Shaping a Nanobody Against a Calx-beta Domain-Containing Protein

A glutamate lies on a beta strand next to a row of isoleucines, placing a negative charge at the edge of a hydrophobic patch. This site belongs to a Calx-beta domain-containing protein from Flavobacteriaceae, and the binder is a nanobody of 121 residues. All structures and outcomes described here are computed predictions, and none comes from an experiment.

Target sequence: MRKTYRYRDLDFPVDDATEVKLTVEFLSDGGIAETLIYRSIGNNPKISDSGTELIGTGAELRGKITICITEATNSNLNEDEIRVRYLLNDTLMVEHHNLKSEEINPTIILFLKFPMP

Starting nanobody: EVQLVESGGGTVQPGGSLRLSCEVSGTSDIILGLGWDRQAPGKQRELVATITLVGGTNYADSVKGRFAISRDKDKNTVYLEMNNLKPEDTAVYYCDVALASLVTGEEYRSWGQGTQVTVSS

In silico complex, binder last:
Amino acid sequence: MRKTYRYRDLDFPVDDATEVKLTVEFLSDGGIAETLIYRSIGNNPKISDSGTELIGTGAELRGKITICITEATNSNLNEDEIRVRYLLNDTLMVEHHNLKSEEINPTIILFLKFPMP
Amino acid sequence: EVQLVESGGGTVQPGGSLRLSCEVSGTSDIILGLGWDRQAPGKQRELVATITLVGGTNYADSVKGRFAISRDKDKNTVYLEMNNLKPEDTAVYYCDVALASLVTGEEYRSWGQGTQVTVSS
Repeated sequence: MRKTYRYRDLDFPVDDATEVKLTVEFLSDGGIAETLIYRSIGNNPKISDSGTELIGTGAELRGKITICITEATNSNLNEDEIRVRYLLNDTLMVEHHNLKSEEINPTIILFLKFPMP
Repeated sequence: EVQLVESGGGTVQPGGSLRLSCEVSGTSDIILGLGWDRQAPGKQRELVATITLVGGTNYADSVKGRFAISRDKDKNTVYLEMNNLKPEDTAVYYCDVALASLVTGEEYRSWGQGTQVTVSS
């Protein structure tokens, strides 16, 4: 079974009009990662490996959880870990790290909230 | 409220095939993953297969290479293709959904009513 790593209580205070961008930095050269950003039915952007997606304004995101789900692997025999960084508007929110001996195919879930500043 | 509707069960001979379907509806909460459990008479319910929101799959050892799980992202429908069926696969098969509340992020699970699969000579 794929092990799931959960990151809760991730608050990003933001004004209603401010745009929020999610950046995923996948730090393993020989691997792949797919990240799905779930906000509501019909608009769920996907990031392959590393990338940045505009996910909404503070007003659009407030009052609901944004879920970021990454499924990753690293087949590089010279690397023993999987590392992924998650940033909102250049602020580091999560730096995930797991040994491949613990899980070579991790699922990583972030639960993001957007309160008023 | 979450509703799960299974279909596709039935009776087949050993070596036969069946395809189960489950449609998940009645919720705007986030579906984190879908799967199938089964329960044979007198036995505990066991996990058979799972598929995550991004498409990752897992299988019980007893069904690897014979069963395939898939999903239709647009319809929140999950399928289980069961090939080379054996008498020990006889069970009620339950659709299984993992969800997260859209408001609070609280995770919870829901199961369907089940569909009977019988493998007999």

Residues are numbered sequentially along each chain, without an antibody numbering scheme. At the start, the binder's CDR2 loop meets the target's Glu71, Leu36 and Ile69, while CDR3 reaches Ile65, Phe111, Arg6 and Arg8. Each trial makes one or two swaps in the binder and is compared with the working design, the best one so far.

Trial 1. Arginine goes in place of Thr50 and glutamine in place of Asn58, both in CDR2. The threonine only grazes the target's Met1, and the asparagine packs against it. The variant ranks about level, and neither swap is kept. Arg50 finds no stable partner and Gln58 just brushes Met1, so the longer side chains appear to add little.

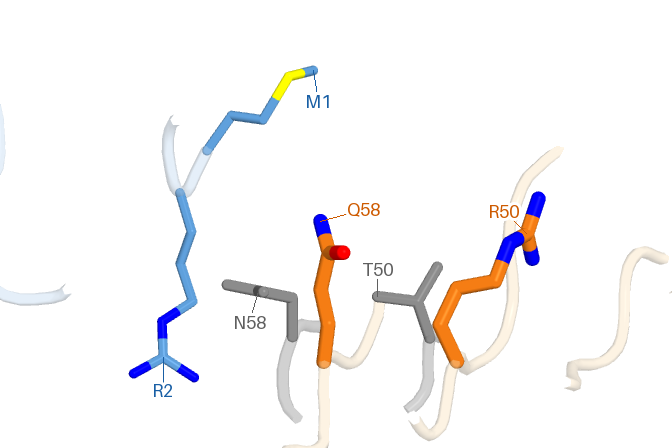
Arginine in place of Thr50 and glutamine in place of Asn58 near Met1 and Arg2, with old side chains gray, new ones orange and target residues blue. In every panel, a dashed line is a polar contact in that particular model; the description keeps to bonds found in a majority of the models.

Trial 2. Threonine is tried in place of Val54, a CDR2 residue resting on the target's Leu36, Ile69 and Glu71. Predicted affinity increases, and this becomes the working design. Thr54 packs against Glu34 and Glu71 and hydrogen-bonds to Glu71 through both side chain and backbone. The binder's Leu53 gains a backbone bond to Glu71 as Gly56 loses one. Threonine keeps valine's branched shape but adds a hydroxyl, which probably suits this acidic edge.

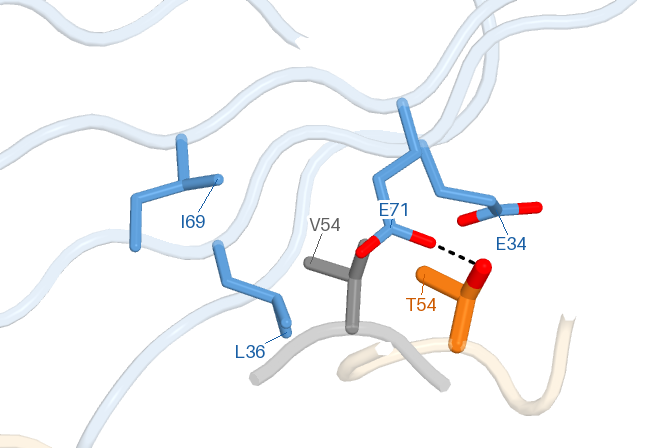
Threonine in place of Val54, with the target's Glu34, Leu36, Ile69 and Glu71.

Trial 3. Tyrosine goes in place of Gly56, which lies in CDR2 in light contact with the target's Arg2. Predicted affinity is essentially unchanged, so glycine stays. The ring packs against Arg2 and Glu71, suggesting that there is room here but little reward for filling it.

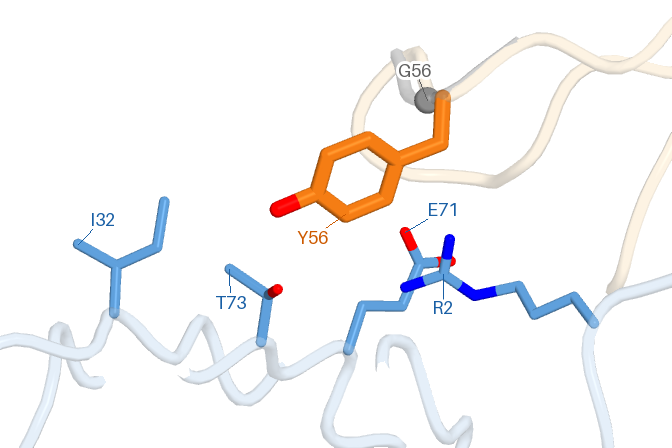
Tyrosine in place of Gly56, with the target's Arg2, Ile32, Glu71 and Thr73.

Trial 4. The swap is glutamine in place of Leu102 in CDR3. The leucine packs against the target's Tyr38, Arg39 and Ile67, and its backbone pairs with that of Ile65. The variant ranks lower and is set aside. Gln102 keeps the backbone pairing and bonds to the backbone of Arg39, but leucine's packing is gone. One new hydrogen bond seems a poor exchange for a well-seated hydrophobic side chain.

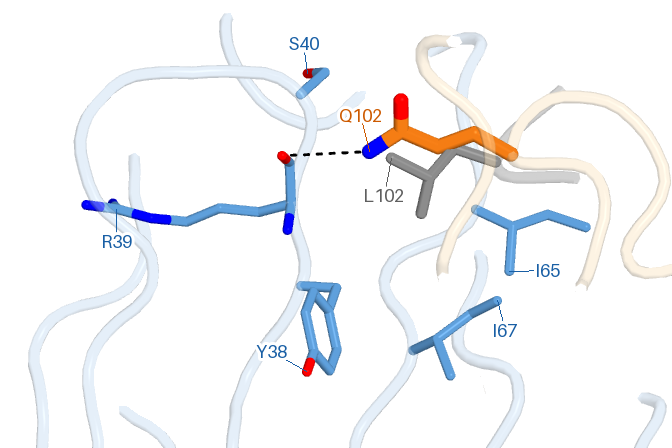
Glutamine in place of Leu102, with the target's Tyr38, Arg39, Ser40, Ile65 and Ile67.

Trial 5. Alanine is put in place of Gly105, whose backbone hydrogen-bonds from CDR3 to the target's Arg8. Predicted affinity decreases, and glycine is retained. Ala105 preserves the bond and adds packing against Phe111, so the contacts do not explain the loss.

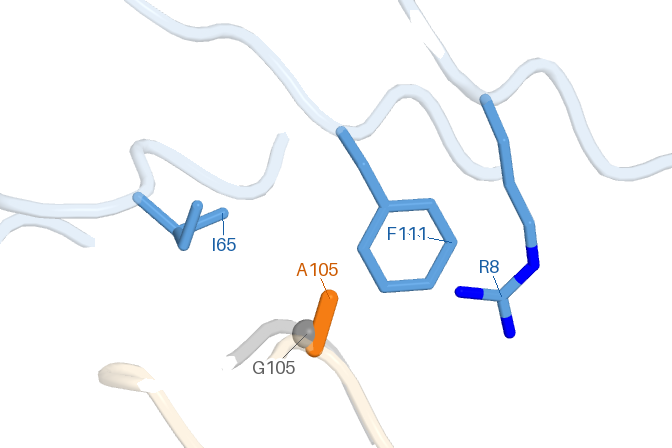
Alanine in place of Gly105, with the target's Arg8, Ile65 and Phe111.

Trial 6. This trial combines serine in place of Thr52 in CDR2 with asparagine in place of Ser101 in CDR3. Thr52 packs against the target's Arg2 and Glu71 and hydrogen-bonds to the latter, while Ser101 skims Ile67. The pair ranks lower and is dropped. Ser52 keeps the bond without the packing, Asn101 only grazes Ile65, and the binder's Leu102 loses its hold on Tyr38 and Ile67. Lost packing may be the cause, but neither swap can be singled out.

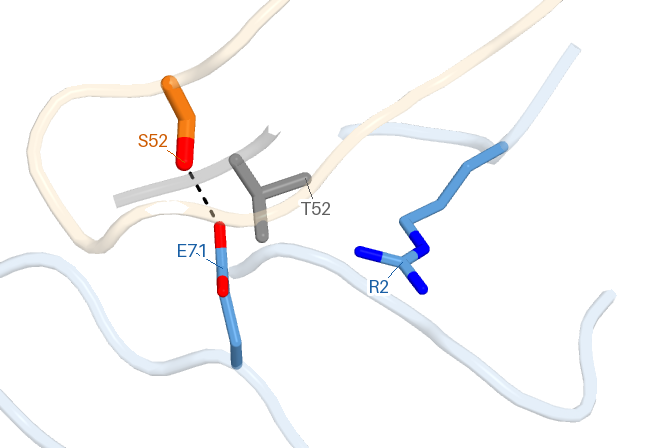
Serine in place of Thr52, with the target's Arg2 and Glu71.

Trial 7. Aspartate goes in place of Thr54, which rests against the target's Glu34 and hydrogen-bonds to Glu71. Predicted affinity decreases, so threonine remains. Asp54 loses the side-chain bond and brings its negative charge close to Glu71, while the neighboring Leu53 loses its backbone bond to that glutamate. Repulsion between like charges is the likely reason.

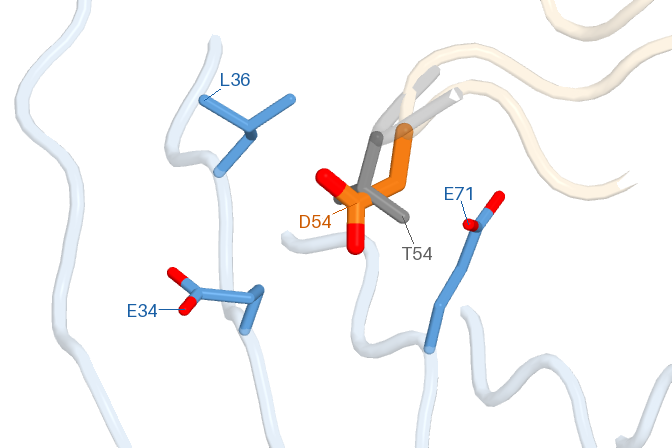
Aspartate in place of Thr54, with the target's Glu34, Leu36 and Glu71.

Trial 8. Tyrosine is tried in place of Asn58, now only loosely in touch with the target's Met1. The ranking holds steady, and the swap is not adopted. Tyr58 is just as loosely engaged, so bulk alone seems to offer nothing here.

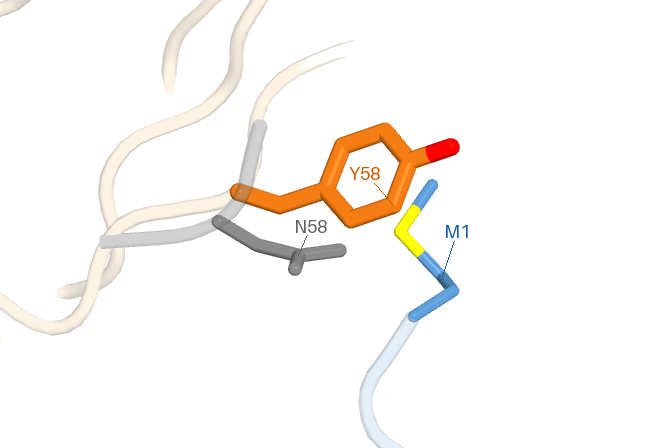
Tyrosine in place of Asn58, beside the target's Met1.

Trial 9. Aspartate goes in place of Asn58 and isoleucine in place of Ala100 in CDR3. The old residues only brush the target's Met1 and Ile67, respectively. This variant ranks higher, and both swaps enter the working design. Asp58 packs against Met1 and Arg2, forming a salt bridge with Arg2 and a hydrogen bond to its backbone. Ile100 settles against Ile67 and Ile109. Charge pairing and hydrophobic packing could each help, and the trial cannot separate them. Meanwhile, the binder's Thr57 gains a backbone bond to Arg2, and Leu102 loses its backbone pairing with Ile65.

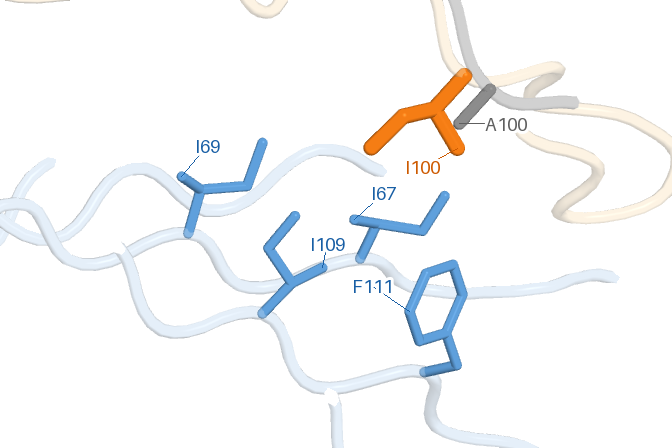
Isoleucine in place of Ala100, with the target's Ile67, Ile69, Ile109 and Phe111.

Trial 10. Tyrosine in place of Gly56 is tested in this new setting, where the glycine still grazes the target's Arg2. The variant ranks about the same and is not kept. Tyr56 packs against Arg2 and Glu71, but the binder's Thr57 bond and Asp58 salt bridge to Arg2 disappear. Gains and losses may cancel.

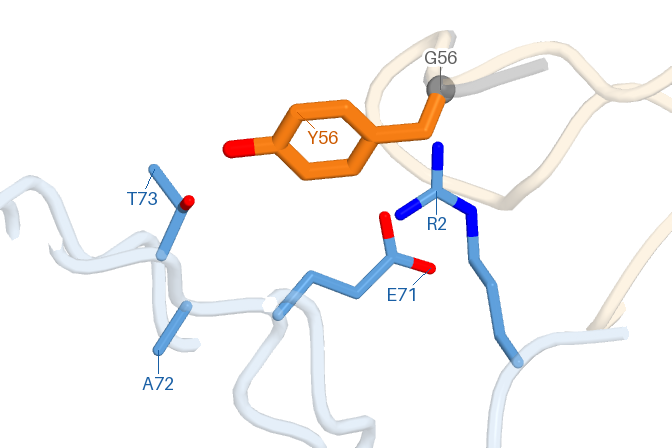
Tyrosine in place of Gly56, with the target's Arg2, Glu71, Ala72 and Thr73.

Trial 11. Serine alone goes in place of Thr52, which packs against the target's Arg2 and bonds to Glu71. Predicted affinity shows no real change, and threonine stays. Ser52 hydrogen-bonds to both residues, although the Thr57 bond and Asp58 salt bridge again lapse. The threonine methyl appears dispensable here. This hints that Asn101 contributed to the loss in trial 6, though the working design has since changed.

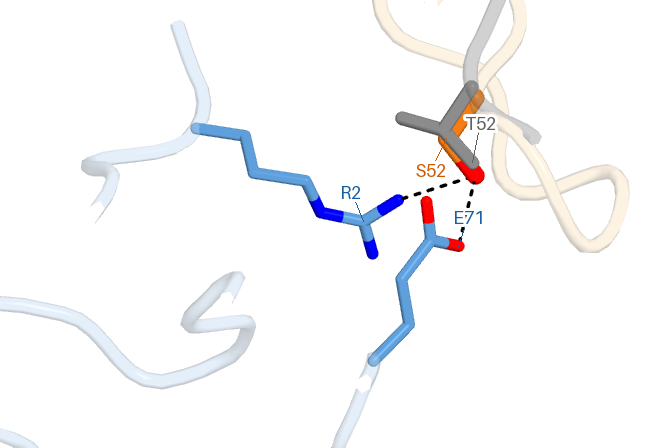
Serine in place of Thr52, with the target's Arg2 and Glu71.

Trial 12. Glutamine is again put in place of Leu102, which now makes only glancing contact with the target's Tyr38, Ile65 and Ile67. Predicted affinity increases, and the swap joins the working design. Gln102 hydrogen-bonds to the backbones of Tyr38 and Ile65, packs against Tyr38 and Lys64, and restores the backbone pairing with Ile65. The reversal from trial 4 probably reflects context: leucine now has little packing to lose, and the amide finds better partners. A rejected swap can deserve another test once its surroundings change.

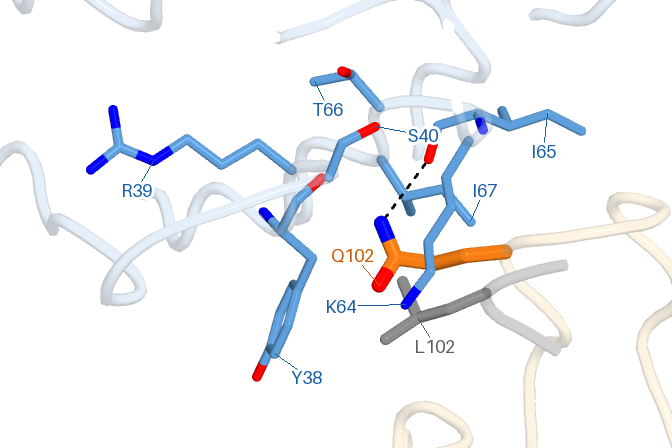
Glutamine in place of Leu102, with the target's Tyr38 to Ser40 and Lys64 to Ile67.

Trial 13. Lysine goes in place of Thr54 and glutamate in place of Gln102. The threonine hydrogen-bonds to the target's Glu71, and the glutamine to the backbones of Tyr38 and Ile65. The variant ranks far lower and is discarded. Lys54 forms a salt bridge with Glu34 but lacks threonine's side-chain bond to Glu71, and Glu102 keeps only a faint contact with Ile65. A charged glutamate cannot donate hydrogen bonds as an amide does, which may explain its detachment. Either swap, or both, could account for the fall.

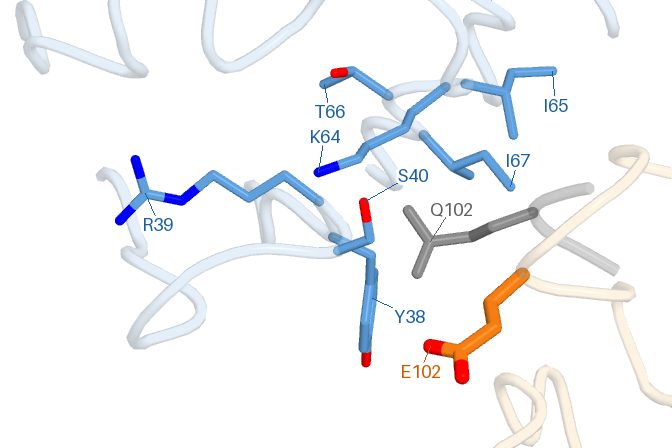
Glutamate in place of Gln102, with the target's Tyr38 to Ser40 and Lys64 to Ile67.

Trial 14. Tyrosine once more goes in place of Gly56, still at the fringe of the target's Arg2. The result is a tie, leaving the working design as it is. The ring packs against Arg2 and Glu71, this time displacing no other contact, so the added packing itself seems to be worth little.

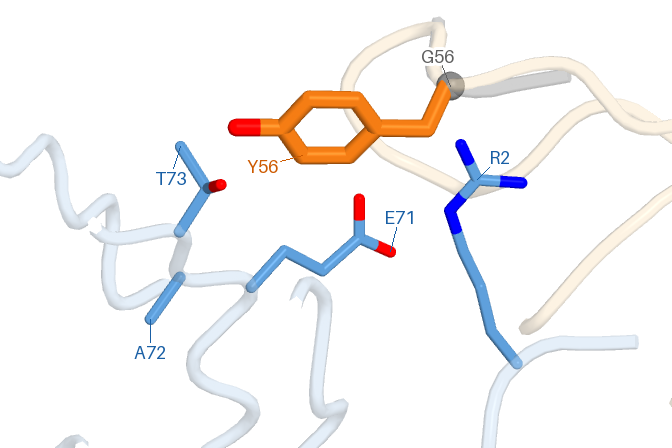
Tyrosine in place of Gly56, with the target's Arg2, Glu71, Ala72 and Thr73.

Trial 15. Glutamate is tried in place of Asp58, which packs against the target's Met1 and Arg2 and forms a salt bridge with the arginine. Predicted affinity stays about level, and aspartate is retained. Glu58 packs against Met1 and bonds to the backbone of Arg2 without a salt bridge, suggesting that the bridge is not essential.

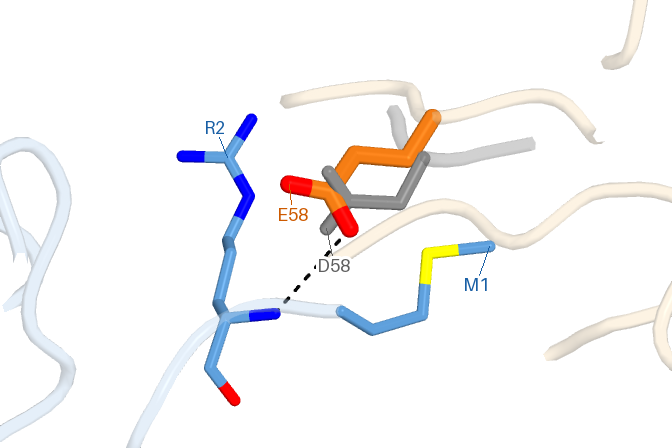
Glutamate in place of Asp58, with the target's Met1 and Arg2.

Trial 16. Glutamate goes in place of Gly105, whose contact is the backbone bond to the target's Arg8. The two designs rank alike, so glycine stays. Glu105 trades that bond for salt bridges with Arg8 and Lys113 and packs against Ile65 and Phe111. Given alanine's earlier result, giving up glycine may carry a cost that these charge pairs only repay.

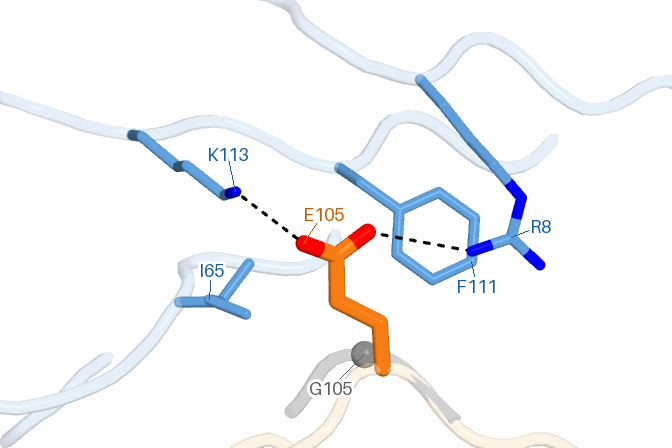
Glutamate in place of Gly105, with the target's Arg8, Ile65, Phe111 and Lys113.

Trial 17. Aspartate is put in place of Glu107, a CDR3 residue that forms salt bridges with the target's Arg6 and Arg8 and packs against Arg6 and Phe111. Predicted affinity is much the same, and the swap is not carried forward. Asp107 loses the Phe111 contact but keeps both bridges, so charge probably matters more than length.

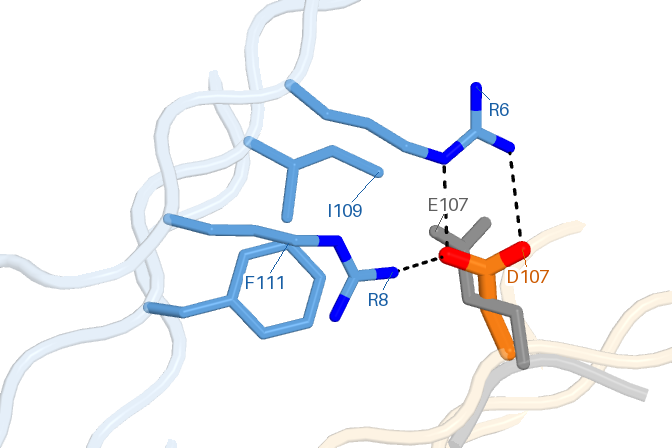
Aspartate in place of Glu107, with the target's Arg6, Arg8, Ile109 and Phe111.

The best design is the one from trial 12, carrying Thr54, Asp58, Ile100 and Gln102. It ranks far higher than the starting nanobody, and its interface is predicted with confidence.

Final nanobody: EVQLVESGGGTVQPGGSLRLSCEVSGTSDIILGLGWDRQAPGKQRELVATITLTGGTDYADSVKGRFAISRDKDKNTVYLEMNNLKPEDTAVYYCDVALISQVTGEEYRSWGQGTQVTVSS

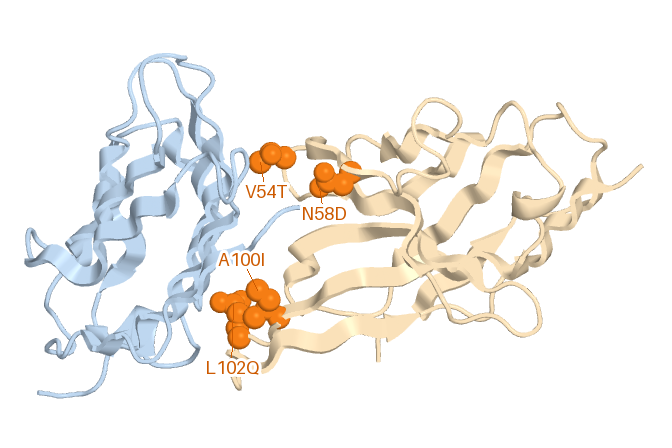
The final complex, with the target pale blue, the binder pale orange and the side chains that differ from the start as orange spheres.

The predictions favor a binder that surrounds the target's Glu71 with hydrogen-bond donors: small hydroxyl side chains at binder positions 52 and 54, backed by the backbone of Leu53 and Thr54. The target's Ile67, Ile69 and Ile109 call for hydrophobic partners, supplied by the binder's Ile30, Leu32, Leu53 and Ile100. Alongside Ile100 and Asp58, position 102 does better with a neutral amide that reaches the backbones of the target's Tyr38 and Ile65. Acids of either length suit position 107, facing Arg6 and Arg8, and position 58, beside Arg2, although the benefit of Asp58 is never separated from that of Ile100.

The predictions argue against aspartate at 54, alanine at 105, and the combinations of Lys54 with Glu102 and Ser52 with Asn101. Tyrosine at 56 or 58 brings no predicted gain, and at 56 it shows that more contact does not by itself make a better design.